# Swaps in a nanobody designed against an Alphaproteobacteria transcriptional regulator

The target, a transcriptional regulator from Alphaproteobacteria (possibly one domain of it): MAAETNDLSDRALSIFSFAAYHHLISGQPISSVVRRDGSGHRADPEGAAEVESRGLATLSDDEITFTEPGVAFVEQVVAAIRQATGR

The starting nanobody, numbered sequentially rather than by an antibody scheme: EVQLVESGGGLVQAGGSLRLSCVASGITSSLDNAAWYRQPPGNERDWVATIIGGLPLAADSVKGRFTVSRDNAKNTLYLQMNSLEPEDTATYYCWDAKNRIWGQGTLVTVSS

The predicted pose of the binder on its target:
């Protein structure tokens, strides 16, 4: 059980961390995140590719759009963040 | 060649339970990232539940009633379906993300 891993890389988790951030700030479920903003920041390309290969998102030039299982995973990340505070 | 074979479907009355199995055969499938989808008669294939590295995820419509699990030693993905409703009637398909393959499906019919 403790040895069972999600086997998603930290690069893939960075994608979900960004989605969870926006969920927490907006108070609303998030179904996509941008791949690049206008300030030169961008989603990690290896993370984005991994998330797509796992069936959790599809990629366009501008966005990472989560599939239904991807959205469910974002929700689990949000729940885990809240649980860390005792909520 | 990697193949997925679903089994366990059948006719069940509303409120009943079924357990579906999906066995991966062939060279390299581990079902580490695998899912159940369903296609109701005359409708599109809908996501039901997914397992990713041991983490189960489920669609809202089945959350609390269906549980996905995996036995890596047997290369088998399971779907435990409880409190079945007529709207759960569908052909259930197993999907393996690593190899991007579908099984042939197993029919579940829930009668009222």
């Amino acid at each position: 059980m403790a040895a069972e891993t999600n086997d998603l890389s930290d690069r893939a988790l960075s994608i979900f961390s960004f989605a969870a951030y926006h969920h927490l700030i907006s108070g609303q479920p998030i179904s996509s995140v941008v791949r690049r903003d206008g300030s030169g920041h961008r989603a990690d390309p290896e993370g984005a590719a991994e998330v797509e290969s796992r069936g959790l998102a599809t990629l366009s030039d501008d966005e990472i759009t989560f599939t239904e299982p991807g959205v469910a995973f974002v929700e689990q990340v949000v729940a885990a963040i809240r649980q860390a505070t005792g909520r | 060649e990697v193949q997925l074979v679903e089994s366990g479907g059948g006719l069940v009355q509303a409120g009943g339970s079924l357990r579906l199995s999906c066995v991966a055969s062939g060279i390299t499938s581990s079902l580490d990232n695998a899912a159940w989808y369903r296609q109701p008669p005359g409708n599109e294939r809908d996501w039901v539940a997914t397992i990713i590295g041991g983490l189960p995820l489920a669609a809202d419509s089945v959350k609390g009633r269906f549980t996905v699990s995996r036995d890596n030693a047997k290369n088998t993905l399971y779907l435990q379906m409880n409190s079945l409703e007529p709207e759960d009637t569908a052909t259930y398909y197993c999907w393996d993300a690593k190899n991007r393959i579908w099984g042939q499906g197993t029919l579940v019919t829930v009668s009222s």

All the structures and binding outcomes here were computed, and none was measured.

## Trial 1: asparagine in place of Ile52

The binder's Ile52, in CDR2, packed against the target's Leu8 and Leu56. With asparagine there, the design was a far poorer predicted binder than the start, which remained the running best. The variant could not be placed on the target with any confidence. A polar amide was probably a bad partner for those leucines.

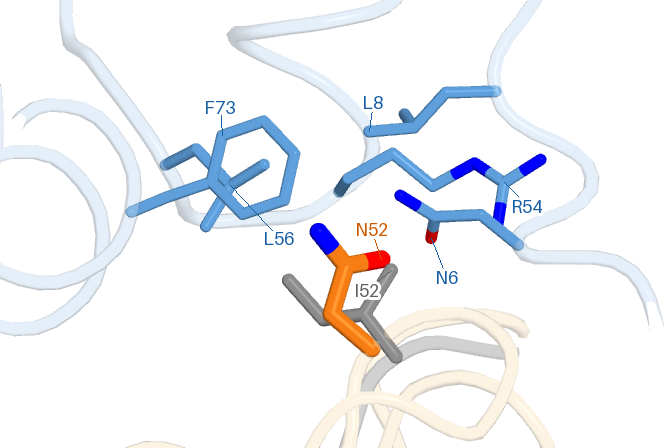
Asparagine in place of Ile52, overlaid on the earlier pose, with the old side chain gray, the new one orange and the target's Asn6, Leu8, Arg54, Leu56 and Phe73 blue. Dashes in these pictures mark polar contacts in a single prediction; the description keeps to bonds found in a majority of the models.

## Trial 2: histidine in place of Ala97

Ala97, in the binder's CDR3, rested against the target's Arg54. The histidine version came out far ahead in the prediction and became the running best.

His97 packed against the target's Arg54 and Gly55 and hydrogen-bonded to the backbone of Ser53 and Gly55. Elsewhere, the binder's Asp32 gained contact with the target's Asn6 and Ile52 with its Arg54, while the binder's Leu57 let go of Ala72 and Gln76. The gain likely came from a longer, polar side chain reaching backbone groups that a methyl cannot bond with.

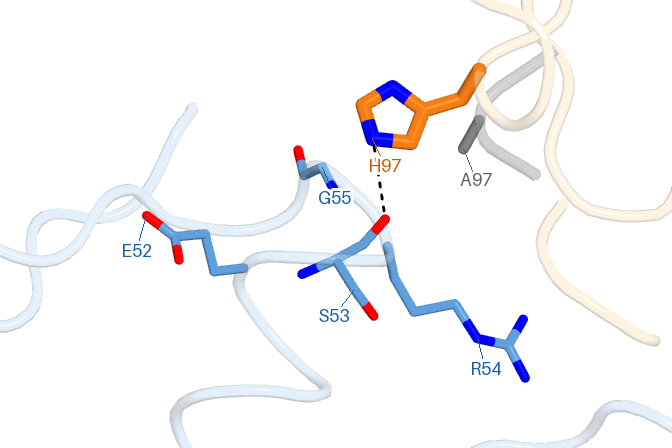
Histidine in place of Ala97, with the target's Glu52, Ser53, Arg54 and Gly55.

## Trial 3: isoleucine in place of Leu55

The binder's Leu55, in CDR2, lay against the target's Phe73. Isoleucine was predicted to bind more weakly, so leucine stayed. Ile55 still met Phe73, and the binder's Leu57 even regained the target's Ala72 and Gln76. The contacts do not explain the loss, though branching next to the backbone may have suited this loop less well.

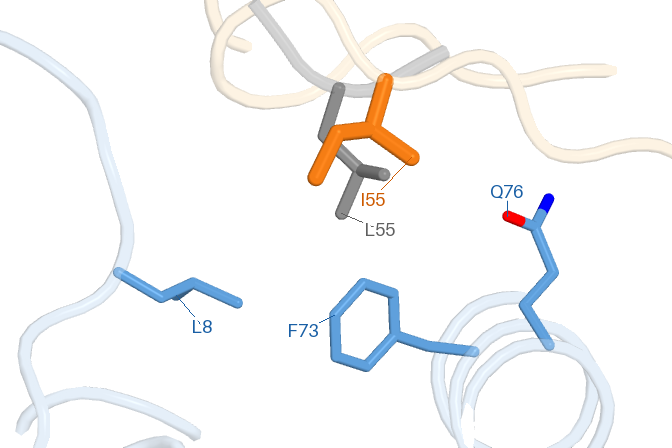
Isoleucine in place of Leu55, with the target's Leu8, Phe73 and Gln76.

## Trial 4: valine in place of Leu55

This swap shortened the binder side chain that leaned on the target's Phe73. It was inferior by the score and was dropped. Val55 kept the Phe73 contact, and the binder's Leu57 picked up the target's Ala72. Valine and isoleucine both branch at the beta carbon, which suggests that shape mattered here as well as hydrophobicity.

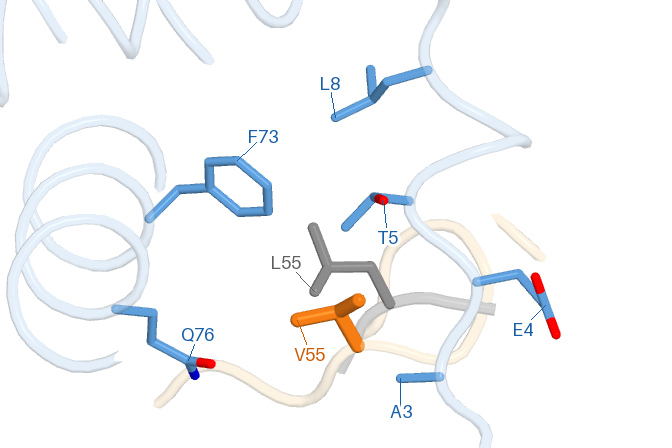
Valine in place of Leu55, with target residues including Leu8, Phe73 and Gln76.

## Trial 5: proline in place of Gly53

Gly53, in the binder's CDR2, only grazed the target's Asn6 and Arg54. Proline fell far behind the running best in the prediction, and no reliable pose emerged. Glycine allows backbone angles that other residues find costly, and proline is the most restricted of all, so the loop may have lost a shape it needed.

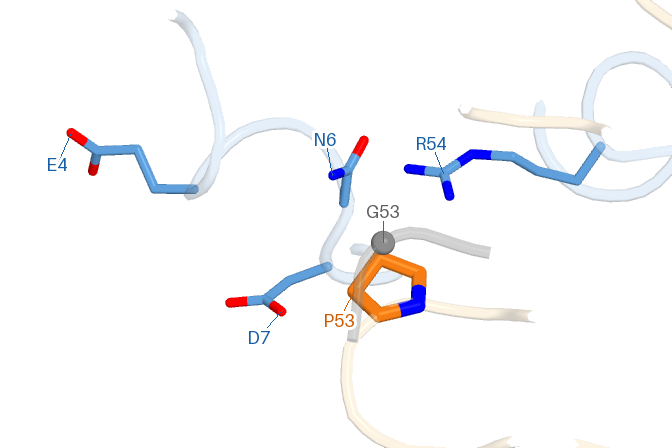
Proline in place of Gly53, with the target's Glu4, Asn6, Asp7 and Arg54.

## Trial 6: asparagine in place of Ser30, tyrosine in place of Ala58

The binder's Ser30, in CDR1, had no consistent contact with the target, and Ala58, in CDR2, just brushed the target's Ala72. Together the swaps gave a better predicted binder, and both entered the running best. Asn30 remained out of steady contact, and Tyr58 touched Ala72 only faintly. The contacts offer no explanation, and neither swap can be credited alone.

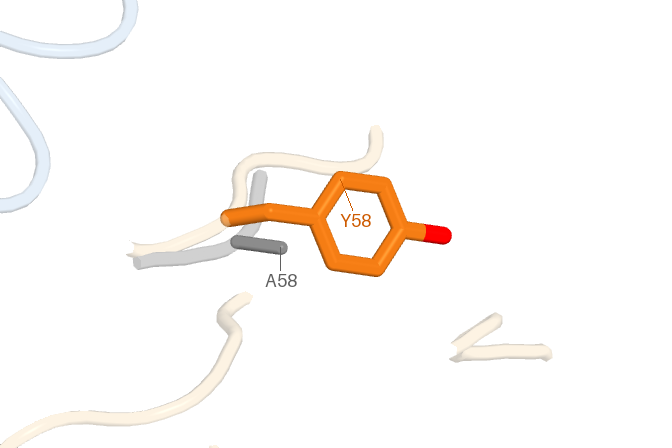
Tyrosine in place of Ala58, with no target residue near enough to be drawn.

## Trial 7: lysine in place of Gly53, isoleucine in place of Leu55

The binder's Gly53 skimmed the target's Asn6, Asp7 and Arg54, while Leu55 sat against its Phe73. The pair was predicted to bind more weakly and was not kept.

Lys53 packed against the target's Asn6 and Arg54, bringing its positive charge close to the arginine's. Ile55 held on to Phe73. Repulsion may have contributed, but isoleucine had already cost something alone, so the lysine's share is unclear.

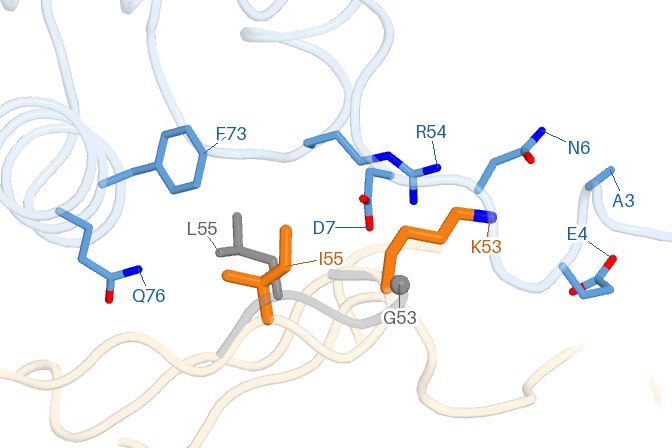
Lysine in place of Gly53 and isoleucine in place of Leu55, with target residues including Asn6, Asp7, Arg54 and Phe73.

## Trial 8: isoleucine in place of Thr50

Thr50, in the binder's CDR2, by now made only glancing contact with the target's Pro69. The isoleucine variant was far inferior by the score, and threonine stayed. Ile50 came no more firmly against Pro69, and the binder's Leu57 lost its packing on that proline. The extra bulk or the missing hydroxyl may have disturbed neighboring side chains.

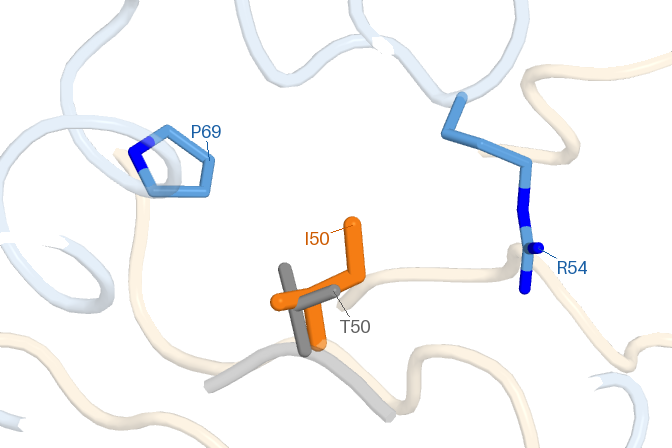
Isoleucine in place of Thr50, with the target's Arg54 and Pro69.

## Trial 9: leucine in place of Ile52

In the running best, the binder's Ile52 was nestled against the target's Arg54 and Leu56. Leucine made a much poorer predicted binder and was discarded. It reached the same target residues, but the binder's Asn33 stopped packing against the target's Arg54. Since both a polar residue and a hydrophobic isomer fared badly, this site probably depended on isoleucine's particular shape.

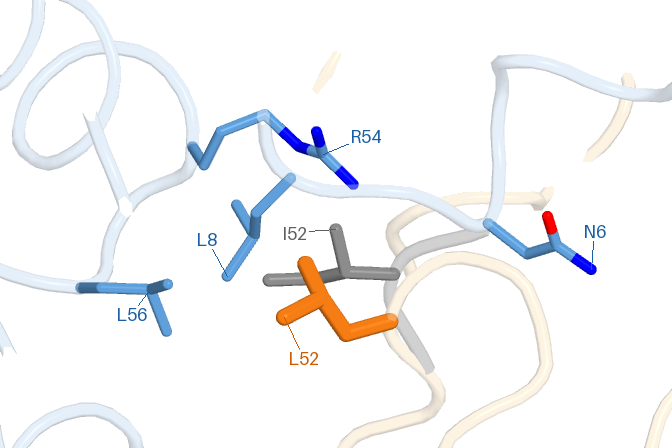
Leucine in place of Ile52, with the target's Asn6, Leu8, Arg54 and Leu56.

## Trial 10: asparagine in place of Gly53, threonine in place of His97

The binder's Gly53 lay lightly against the target's Asn6, Asp7 and Arg54. His97 bonded to the backbone of the target's Ser53 and Gly55 and packed against Arg54 and Gly55. In the prediction this variant came out far behind, and neither swap was retained.

Asn53 made the same faint contacts as glycine, while Thr97 lost the hydrogen bonds and only skirted the target's Ser53, Arg54 and Gly55. Threonine was plausibly too short, although the asparagine may also have hurt.

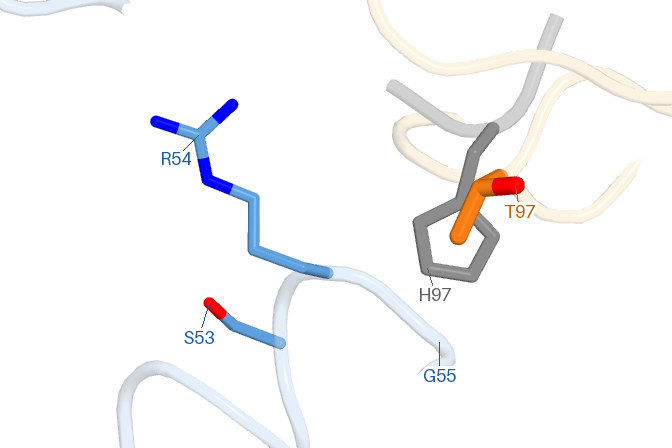
Threonine in place of His97, with the target's Ser53, Arg54 and Gly55.

## Trial 11: arginine in place of Gly53

Here the binder's Gly53, with its light touch on the target's Asn6, Asp7 and Arg54, was changed alone. Arginine was predicted to bind more weakly, so glycine remained.

Arg53 packed against the target's Asp7, formed a salt bridge with it and made a backbone-to-backbone hydrogen bond with Asn6. The binder's Leu55 also gained contact with Asn6. These additions do not account for the loss. Every variant lacking Gly53 had fallen behind, so its backbone freedom may have been worth more than new contacts.

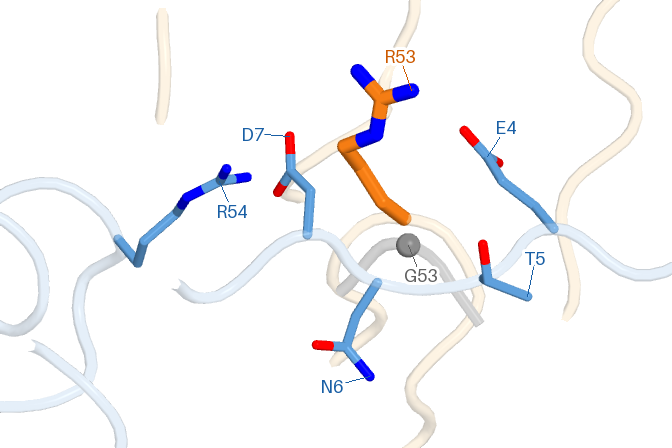
Arginine in place of Gly53, with target residues including Asn6, Asp7 and Arg54.

## Trial 12: alanine in place of His97, lysine in place of Arg100

In the binder's CDR3, His97 held the target's stretch from Ser53 to Gly55, and Arg100 just reached Ser53. The double swap was far inferior by the score and was set aside. Neither Ala97 nor Lys100 kept a steady contact. Losing histidine's hydrogen bonds was the likely main cause, since this reversed the large gain of trial 2.

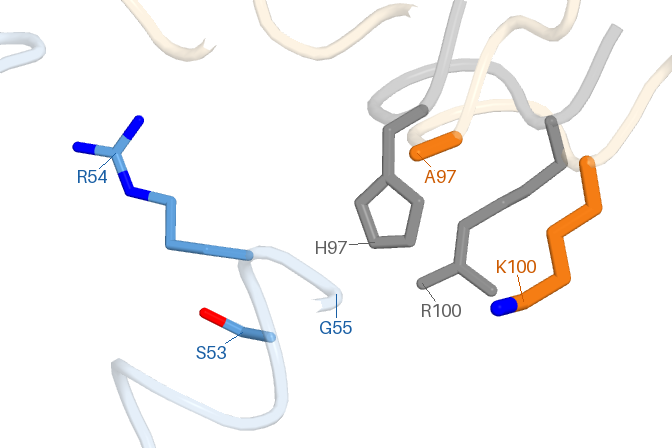
Alanine in place of His97 and lysine in place of Arg100, with the target's Ser53, Arg54 and Gly55.

## Trial 13: glutamine in place of His97

This swap put an amide where the binder's histidine ring had bonded to the backbone of the target's Ser53 and Gly55. The prediction came out about level, and the running best kept histidine.

Gln97 retained the bond to Ser53 and the packing against the target's Arg54 and Gly55, but not the bond to Gly55. Glutamine has a similar reach and can also donate hydrogen bonds, which suggests that those properties mattered more than the ring.

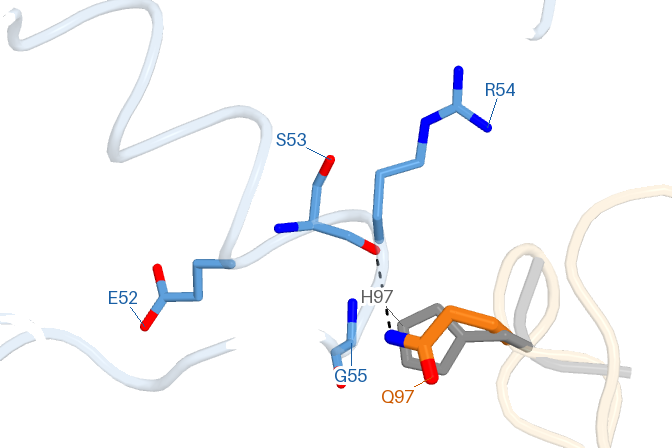
Glutamine in place of His97, with the target's Glu52, Ser53, Arg54 and Gly55.

## Trial 14: alanine in place of Arg100

The binder's Arg100 had only marginal contact with the target's Ser53. Alanine was about equal by the score and was not adopted. Ala100 made no lasting contact, so the arginine apparently contributed little. That supports the view that position 97 drove the loss in trial 12.

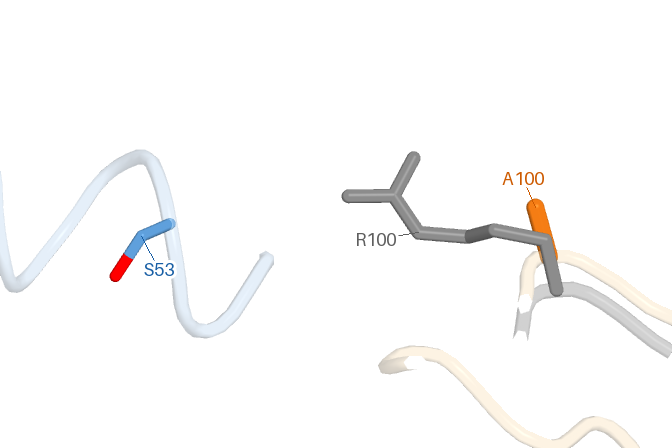
Alanine in place of Arg100, with the target's Ser53.

## Trial 15: arginine in place of Gly54

Gly54, in the binder's CDR2, scarcely met the target's Asp7. With arginine, the design was predicted to bind more tightly and became the running best.

The binder's new Arg54 formed a salt bridge with the target's Asp7 and hydrogen-bonded to it through its own backbone. The binder's Asp32 also gained packing against the target's Thr5, a hydrogen bond to the Asn6 backbone and a salt bridge with the target's Arg54. In the starting design, Asp32 had sat near the like-charged Asp7, so a positive charge probably suited this acidic spot. Position 54 seemed to accommodate it more easily than position 53.

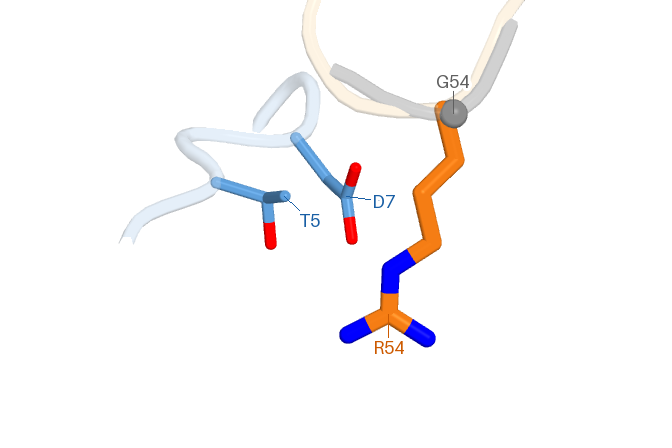
Arginine in place of Gly54, with the target's Thr5 and Asp7.

## Trial 16: phenylalanine in place of Tyr58

The binder's Tyr58 sat at the fringe of the target's Ala72. Phenylalanine was neither a better nor a poorer predicted binder to any clear degree, and tyrosine stayed. Phe58 made the same faint contact, so the hydroxyl appeared to be dispensable.

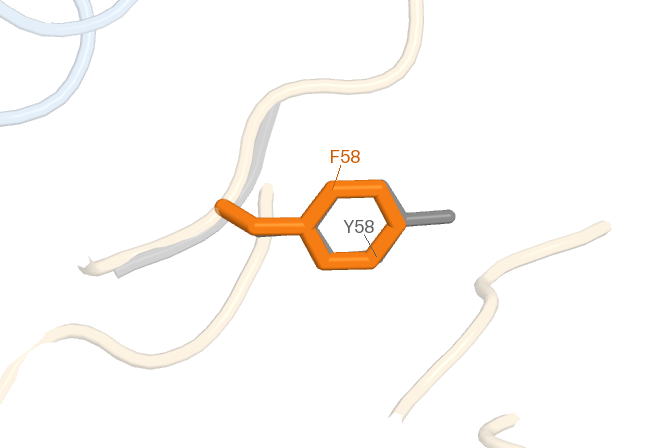
Phenylalanine in place of Tyr58, with no target residue near enough to be drawn.

## Trial 17: isoleucine in place of Leu55

The binder's Leu55 still packed against the target's Phe73, now with arginine beside it in the loop. Isoleucine came out behind in the prediction and was not kept. Ile55 touched both Phe73 and the target's Leu8, while the binder's Ile52 lost Leu8. The contact seemed merely to change hands, and the result again pointed to a preference for leucine's shape.

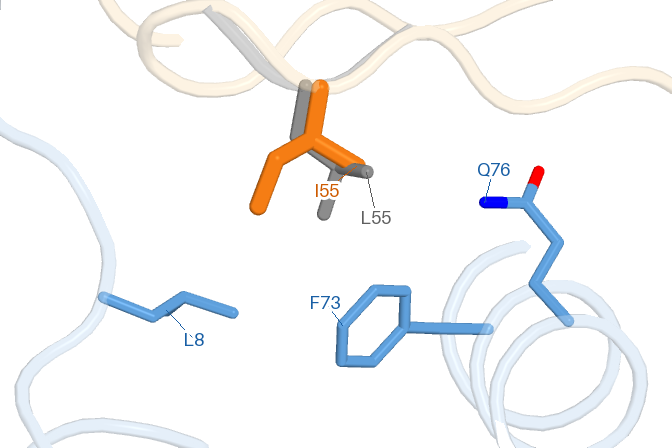
Isoleucine in place of Leu55, with the target's Leu8, Phe73 and Gln76.

## The overall best design

The best design came from trial 15 and carried Asn30, Arg54, Tyr58 and His97. It was a far better predicted binder than the start, with a confidently modelled interface.

Its sequence: EVQLVESGGGLVQAGGSLRLSCVASGITSNLDNAAWYRQPPGNERDWVATIIGRLPLYADSVKGRFTVSRDNAKNTLYLQMNSLEPEDTATYYCWDHKNRIWGQGTLVTVSS

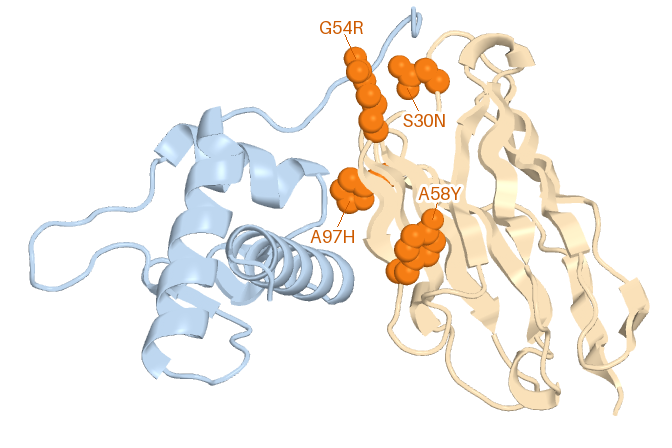
The whole final complex, with the target pale blue, the binder pale orange and the side chains that differ from the start as orange spheres.

## What this target wants from a binder

The predictions favored a polar side chain at binder position 97 long enough to hydrogen-bond to the target's backbone around Ser53 and Gly55. Histidine and glutamine served about equally. They also favored arginine at binder position 54, paired with the target's Asp7. The binder's Asp32 and Asn33, never varied, held the target's Arg54 through a salt bridge and a bond to its backbone, respectively.

On the hydrophobic surface, the predictions favored specific shapes: the binder's Ile52 against the target's Leu8, Arg54 and Leu56, and its Leu55 against Phe73. The binder's Trp47 and Leu57, also unvaried, covered the target helix from Glu68 to Phe73. The binder's Asn30 and Tyr58 helped as a pair for unclear reasons, while the Tyr58 hydroxyl and the Arg100 side chain mattered little.

In the binder, the predictions argued against replacing Gly53, putting asparagine or leucine at 52, beta-branched residues at 55, isoleucine at 50 and short side chains at 97. Extra contacts alone did not ensure a better predicted binder.